The target is a polymer-forming cytoskeletal protein from Desulfovibrionaceae: MAGKDMINAFLGAGAVFEGQLRFKGMVRIDCSFTGVIHSEGTLILGEKARVEGEIVVEQLVSNGTVIGNVTARNKATLQKNSKLVGNLATPYLDVEEGALLEGQVTMKRDGGVTANVPAPTSFDAASLPDVADQDDDAEAPKKKGWFKR

The starting design is a 94-residue minibinder: SRARYRFRFYVDPDDPNLIYLEVMDEDGFDPQEVLLVDLRNPEERGRGEFTYRGVTFSYRWYRYRDEDGRRMVKLELFLKGESRPLLSLDFDLN

Predicted complex (target, then binder):
Amino acid sequence: MAGKDMINAFLGAGAVFEGQLRFKGMVRIDCSFTGVIHSEGTLILGEKARVEGEIVVEQLVSNGTVIGNVTARNKATLQKNSKLVGNLATPYLDVEEGALLEGQVTMKRDGGVTANVPAPTSFDAASLPDVADQDDDAEAPKKKGWFKR
Amino acid sequence: SRARYRFRFYVDPDDPNLIYLEVMDEDGFDPQEVLLVDLRNPEERGRGEFTYRGVTFSYRWYRYRDEDGRRMVKLELFLKGESRPLLSLDFDLN
Repeated sequence: MAGKDMINAFLGAGAVFEGQLRFKGMVRIDCSFTGVIHSEGTLILGEKARVEGEIVVEQLVSNGTVIGNVTARNKATLQKNSKLVGNLATPYLDVEEGALLEGQVTMKRDGGVTANVPAPTSFDAASLPDVADQDDDAEAPKKKGWFKR
Repeated sequence: SRARYRFRFYVDPDDPNLIYLEVMDEDGFDPQEVLLVDLRNPEERGRGEFTYRGVTFSYRWYRYRDEDGRRMVKLELFLKGESRPLLSLDFDLN
């Protein structure tokens, strides 16, 4: 059990869970869960997963259904079969086409506003970033959620 | 059938007023960055277009306050000429 990248738990299809789940590392869920999920690690939701309640994790990778509120402190990835109904707080949001998100997104800001001298108004299209480079890394600071448990 | 895409939304790490989009192919390759919103601009709404791999996207955004007085931006992203958005997001600015 000394693996550095091992899945700490696997909640398989056909199960139904209610309550609180707390973990470190990585957990994969392929079943129904109702309640609160809290972790400093990664939650992976398979296509058959259905989570109702509150999720507070460092990373979420979802291909399943979530109903409720999600805080992904570092990054949320909504894969093509995912559906999220509720609120999502995350500094980085990857969305594959096909994913459904119904609700509000909170992206972390430091709460401060830089100097408030307005830039000249321009067409946003006139400032198109036209550099196509796929080498960007997408790490982000944490966010805060709407609900508490 | 048409190409599918992946979209990444984030706030500039050095400026919390800048909301960016990275558009990528379905597999996550060939990212193109687009500045969607500059919150320091006092305008209540905006729109724009960009082209990725020959396909034109359009977007629009507008500010509003929700029932609790939180500052919000609604953003809608469209594929060329379509009235149904590919993605609609409500950003909480607080």

All structures and outcomes here come from computation, not from experiment.

The site centres on two target strands, each paired with a binder strand through backbone hydrogen bonds. On binder strand 1, Phe7 and Phe9 pair with target Val95 and Leu93. On binder strand 7, Asp90 and Asp92 pair with target Val105. Hydrophobic binder side chains cover target Leu93, Val95, Leu101, Val105 and Met107, while binder Arg2, Arg6 and Arg8 form salt bridges with target Glu97, Glu96 and Asp94, respectively.

Round 1. What does changing phenylalanine 91 to histidine, on binder strand 7, do to binding?

Result: It strengthens predicted binding, and the variant becomes the working design. Phe91 rests against target Val105 and Met107. In a different pose, His91 keeps the Met107 contact, reaches target Thr106 and hydrogen-bonds to the Val105 backbone. The new bond may help, or a smaller side chain may simply fit better.

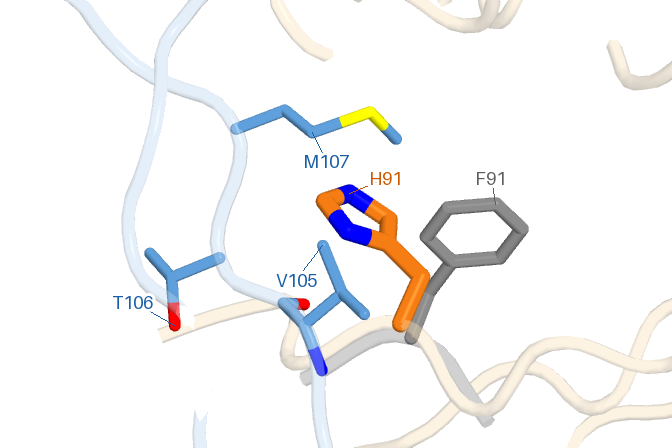
Phenylalanine 91 (gray) to histidine (orange), with target Val105, Thr106 and Met107 in blue. Only one of the repeated predictions is pictured each time, with dashes for its possible hydrogen bonds; the text follows the consensus of the predictions, so the two can differ.

Round 2. Is binding increased, decreased or unchanged by arginine 63 to tyrosine, on binder strand 5?

Result: Essentially unchanged in the prediction, so Arg63 stays. Neither side chain has a lasting contact with the target. The pose shifts and binder Leu89 meets target Leu93, without evident benefit.

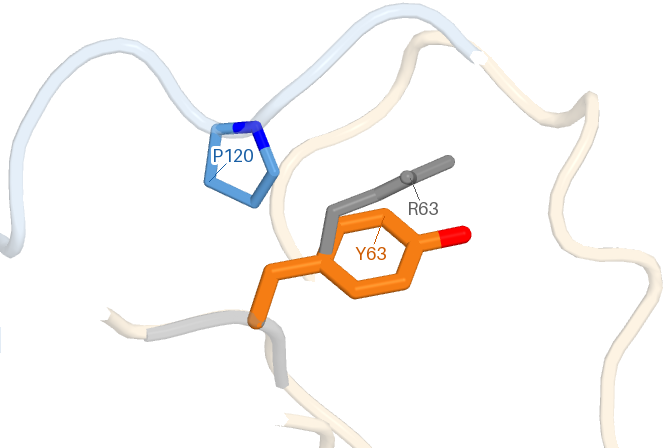
Arginine 63 to tyrosine, shown with target Pro120.

Round 3. What's the verdict on phenylalanine 9 to valine, on binder strand 1?

Result: Unfavourable, with weaker predicted binding, so Phe9 stays. Valine preserves the backbone pairing with target Leu93 and the packing against Met107, but loses the ring's contact with target Val95. As the pose shifts, binder Arg4 and Leu89 also stop packing against target Glu97 and Val105, respectively. Valine is probably too short to span this hydrophobic patch.

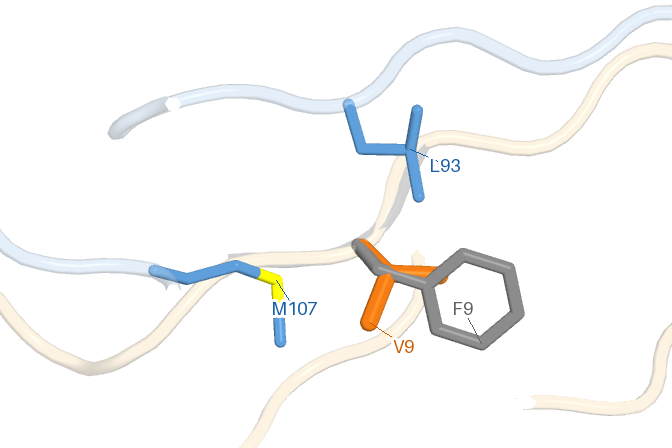
Phenylalanine 9 to valine, beside target Leu93 and Met107.

Round 4. Is tyrosine 10 to proline, also on binder strand 1, predicted to make a better binder?

Result: No, it is predicted to be far worse, and Tyr10 stays. Tyrosine lies against target Tyr92, whereas the proline variant cannot be placed reliably on the target. Proline lacks a backbone amide hydrogen and fits poorly in most strands, so it may distort the pairing next door at binder Phe9. That effect cannot be separated from the loss of the aromatic ring.

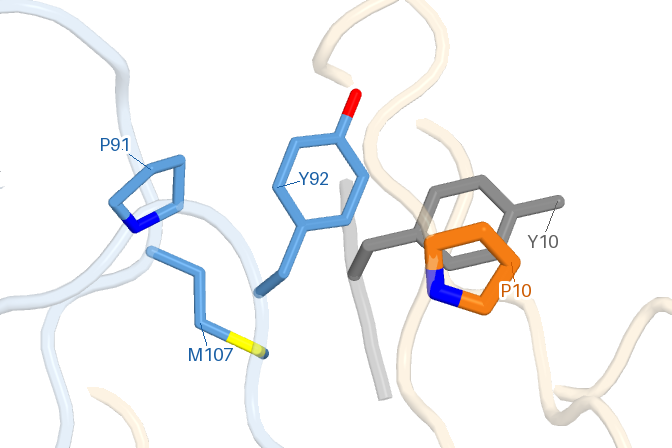
Tyrosine 10 to proline, overlaid on the earlier pose with target Pro91, Tyr92 and Met107.

Round 5. Briefly, how does aspartate 92 to asparagine, on binder strand 7, affect binding?

Result: It improves predicted binding, and Asn92 joins His91 in the working design. Both aspartate and asparagine pair with the backbone of target Val105, but asparagine adds a hydrogen bond to target Gln104. Its neutral amide is about the size of the carboxylate and can donate hydrogen bonds as well as accept them, which plausibly suits a glutamine partner.

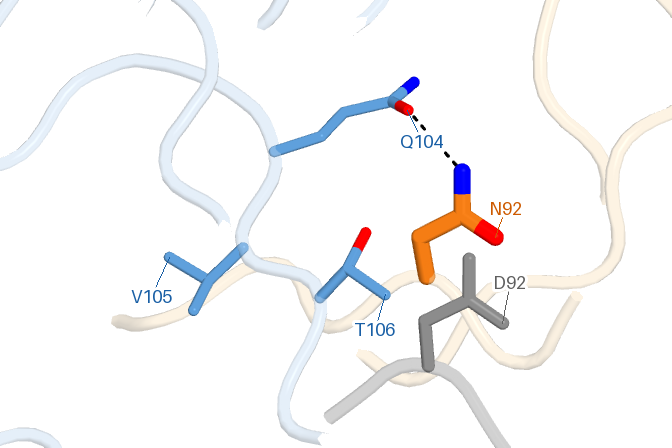
Aspartate 92 to asparagine, with target Gln104, Val105 and Thr106.

Round 6. Pick the word for binding after glycine 46 to aspartate, on binder strand 4: stronger or weaker?

Result: Neither; it is computed to be about equal, and Gly46 stays. The pose moves, but neither residue settles against the target, leaving the added charge without a steady partner there.

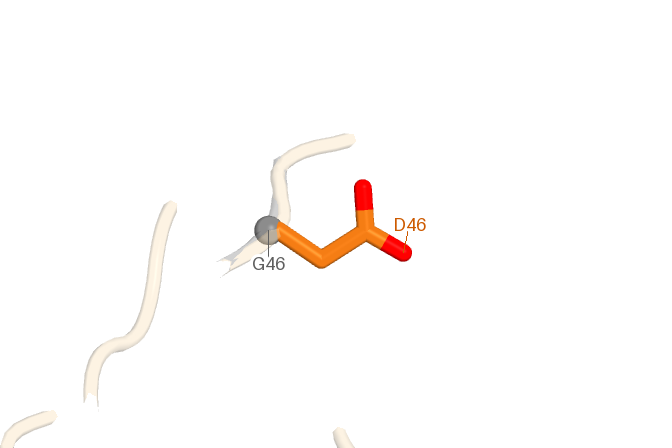
Glycine 46 to aspartate, with no target residue near enough to draw.

Round 7. What does arginine 45 to asparagine, on the same binder strand, do to binding?

Result: Nothing notable; predicted binding holds steady despite a shift in pose, and Arg45 remains. The arginine has no persistent target contact to lose, and asparagine creates none.

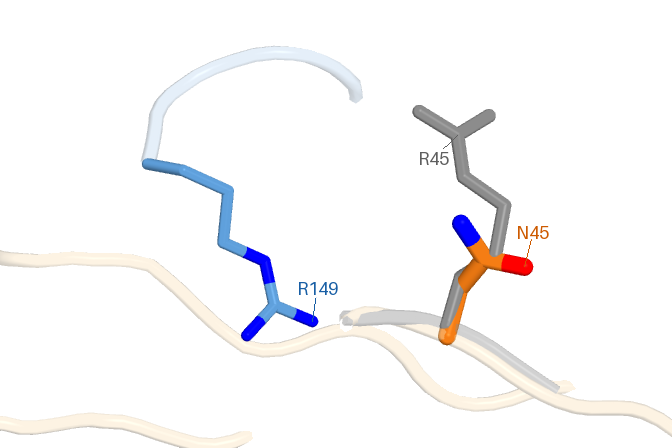
Arginine 45 to asparagine, shown with target Arg149.

Round 8. How would you classify binding after asparagine 92 to glutamine, on binder strand 7: increased, decreased or unchanged?

Result: Greatly decreased in the prediction, so Asn92 stays. Glutamine keeps the backbone pairing with target Val105 but loses the hydrogen bond to Gln104. In the shifted pose, binder Arg8 gains packing against target Tyr92. Glutamine's extra methylene probably carries the amide out of position, although the contacts alone do not explain so large a drop.

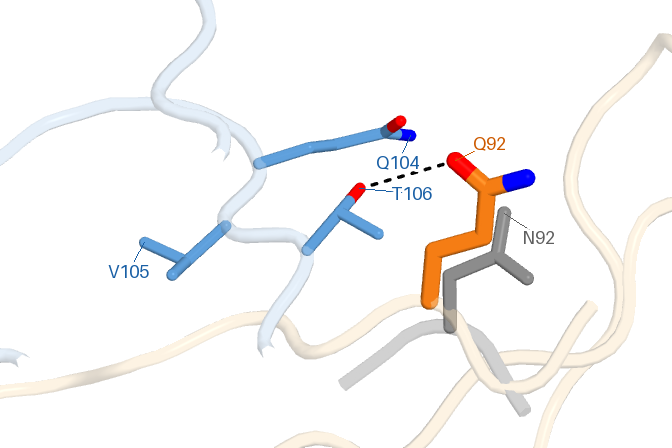
Asparagine 92 to glutamine, with target Gln104, Val105 and Thr106.

Round 9. What's the verdict on glutamate 43 to lysine, in a binder loop?

Result: Neutral, with predicted binding about the same, so Glu43 stays. The charge reverses and the pose adjusts, but neither side chain engages the target consistently.

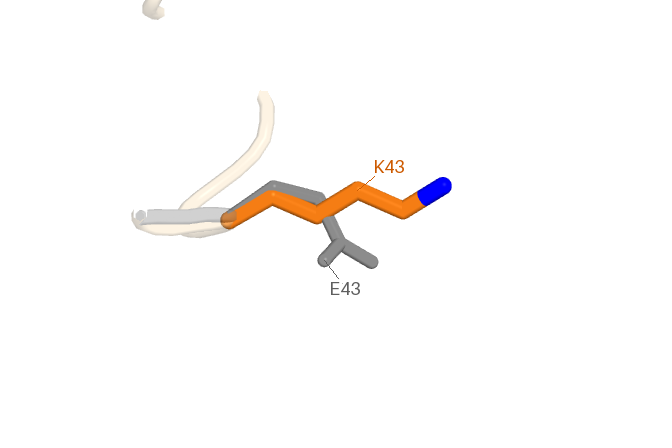
Glutamate 43 to lysine, with no target residue close enough to show.

Round 10. Is glutamate 44 to leucine, in the same loop, predicted to give the better binder?

Result: No, it is predicted to be comparable, and the change is set aside. Neither residue holds a target contact. The pose shifts and binder Pro16 comes against target Ala115, to no clear advantage.

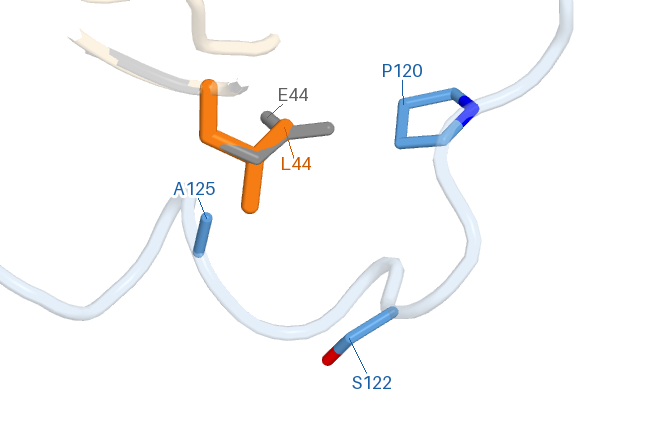
Glutamate 44 to leucine, shown with target Pro120, Ser122 and Ala125.

Round 11. In brief, what does asparagine 92 to histidine, on binder strand 7, mean for binding?

Result: It impairs predicted binding, so Asn92 stays. Histidine retains the backbone pairing with target Val105 but hydrogen-bonds to target Thr106 instead of Gln104. The pose shifts, bringing binder Arg8 against target Tyr92 and binder Arg47 against target Val131. These gains apparently cannot replace the Gln104 bond, which aspartate and glutamine also lack.

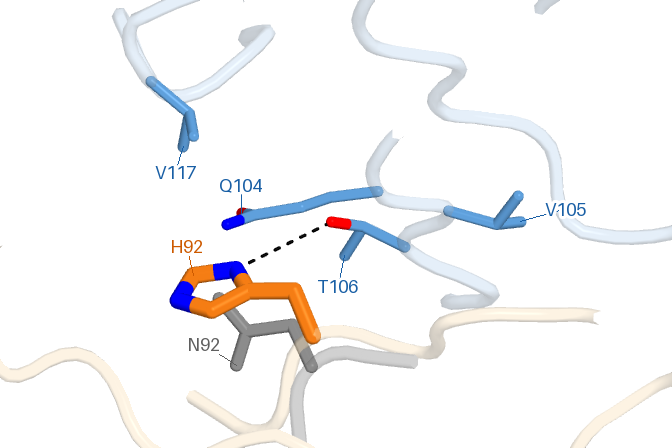
Asparagine 92 to histidine, with target Gln104, Val105, Thr106 and Val117.

Round 12. Which word fits binding after histidine 91 to valine, on binder strand 7: stronger or weaker?

Result: Stronger, as predicted, and Val91 enters the working design alongside Asn92. Valine keeps the packing against target Met107 while giving up histidine's contact with Thr106 and its hydrogen bond to the Val105 backbone. As the pose adjusts, binder Leu89 trades target Val105 for Leu93.

Histidine's hydrogen bond therefore looks dispensable. From phenylalanine to histidine to valine, the prediction improves as the side chain shrinks, suggesting that a compact residue lets the strands fit together better. Valine's natural preference for strands may also help.

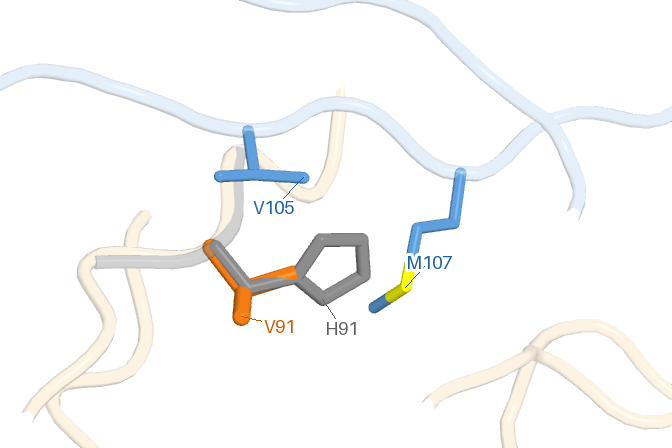
Histidine 91 to valine, beside target Val105 and Met107.

Round 13. What does glutamate 76 to aspartate, on binder strand 6, do to binding?

Result: Nothing notable; modelled binding holds level, and Glu76 stays. The change shortens the side chain and preserves its charge. The pose shifts, but neither acid has a stable contact with the target.

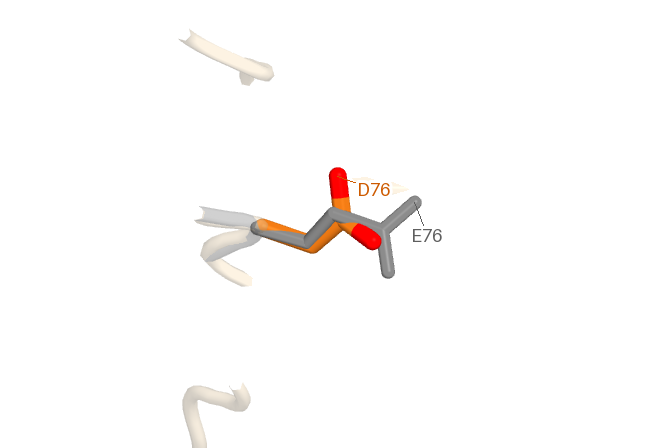
Glutamate 76 to aspartate, with no target residue within drawing range.

Round 14. With Val91 now in place, does glutamate 44 to leucine in the binder loop leave binding increased, decreased or unchanged?

Result: Again about unchanged in the prediction, so Glu44 stays. The pose moves, but as before, neither the charged nor the hydrophobic side chain finds a steady partner on the target.

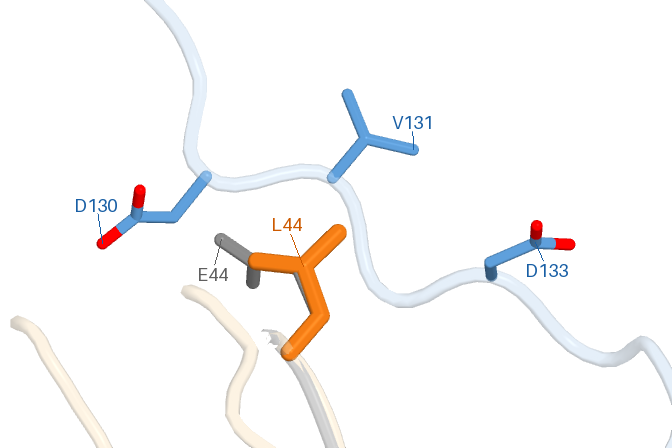
Glutamate 44 to leucine, shown with target Asp130, Val131 and Asp133.

Round 15. What's the verdict on glutamate 76 to alanine, on binder strand 6?

Result: Neutral. Computed binding is much the same, and Glu76 is retained. Removing the charge and most of the side chain shifts the pose, but this position makes no lasting target contact either way.

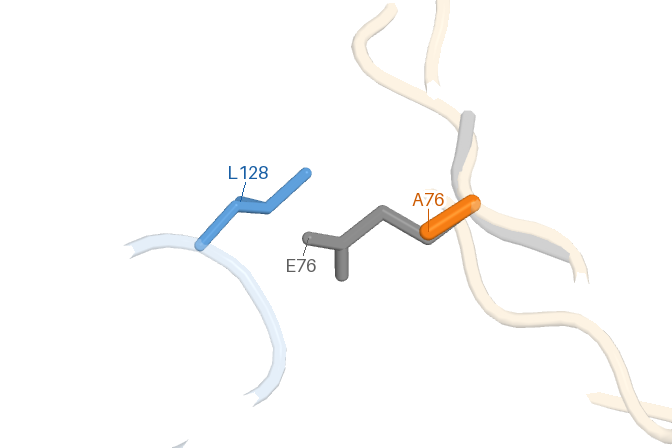
Glutamate 76 to alanine, shown with target Leu128.

The best design overall carries phenylalanine 91 to valine and aspartate 92 to asparagine. Its interface is modelled with confidence, and it is predicted to bind far better than the starting design.

Its sequence is: SRARYRFRFYVDPDDPNLIYLEVMDEDGFDPQEVLLVDLRNPEERGRGEFTYRGVTFSYRWYRYRDEDGRRMVKLELFLKGESRPLLSLDVNLN

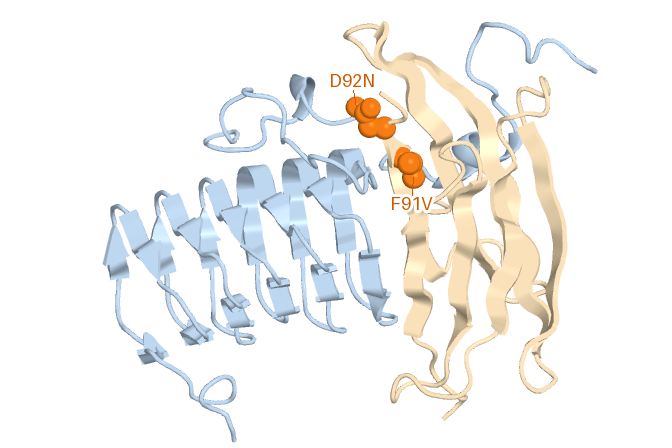
The final complex, with the target pale blue, the binder pale orange and the changed side chains, Val91 and Asn92, as orange spheres.

Against this target, the predictions favour a binder that pairs strand 1 with target Leu93 and Val95, and strand 7 with target Val105. On binder strand 1, they favour a large hydrophobic residue at position 9, where phenylalanine reaches both target Val95 and Met107, and keeping Tyr10 against target Tyr92. On strand 7, they favour compact valine at 91 against target Met107, and asparagine at 92, whose short amide appears well placed for target Gln104.

Binder Arg2, Arg6 and Arg8 still meet the target's acidic residues, and binder Leu87 and Leu89 cover target Val95 and Leu93, though no round tests these positions directly. The predictions argue against valine at 9, proline at 10, a bulky ring at 91, and aspartate, glutamine or histidine at 92. The changes tried at binder positions 43 to 46, 63 and 76, which lack steady target contacts, leave predicted binding about where it is.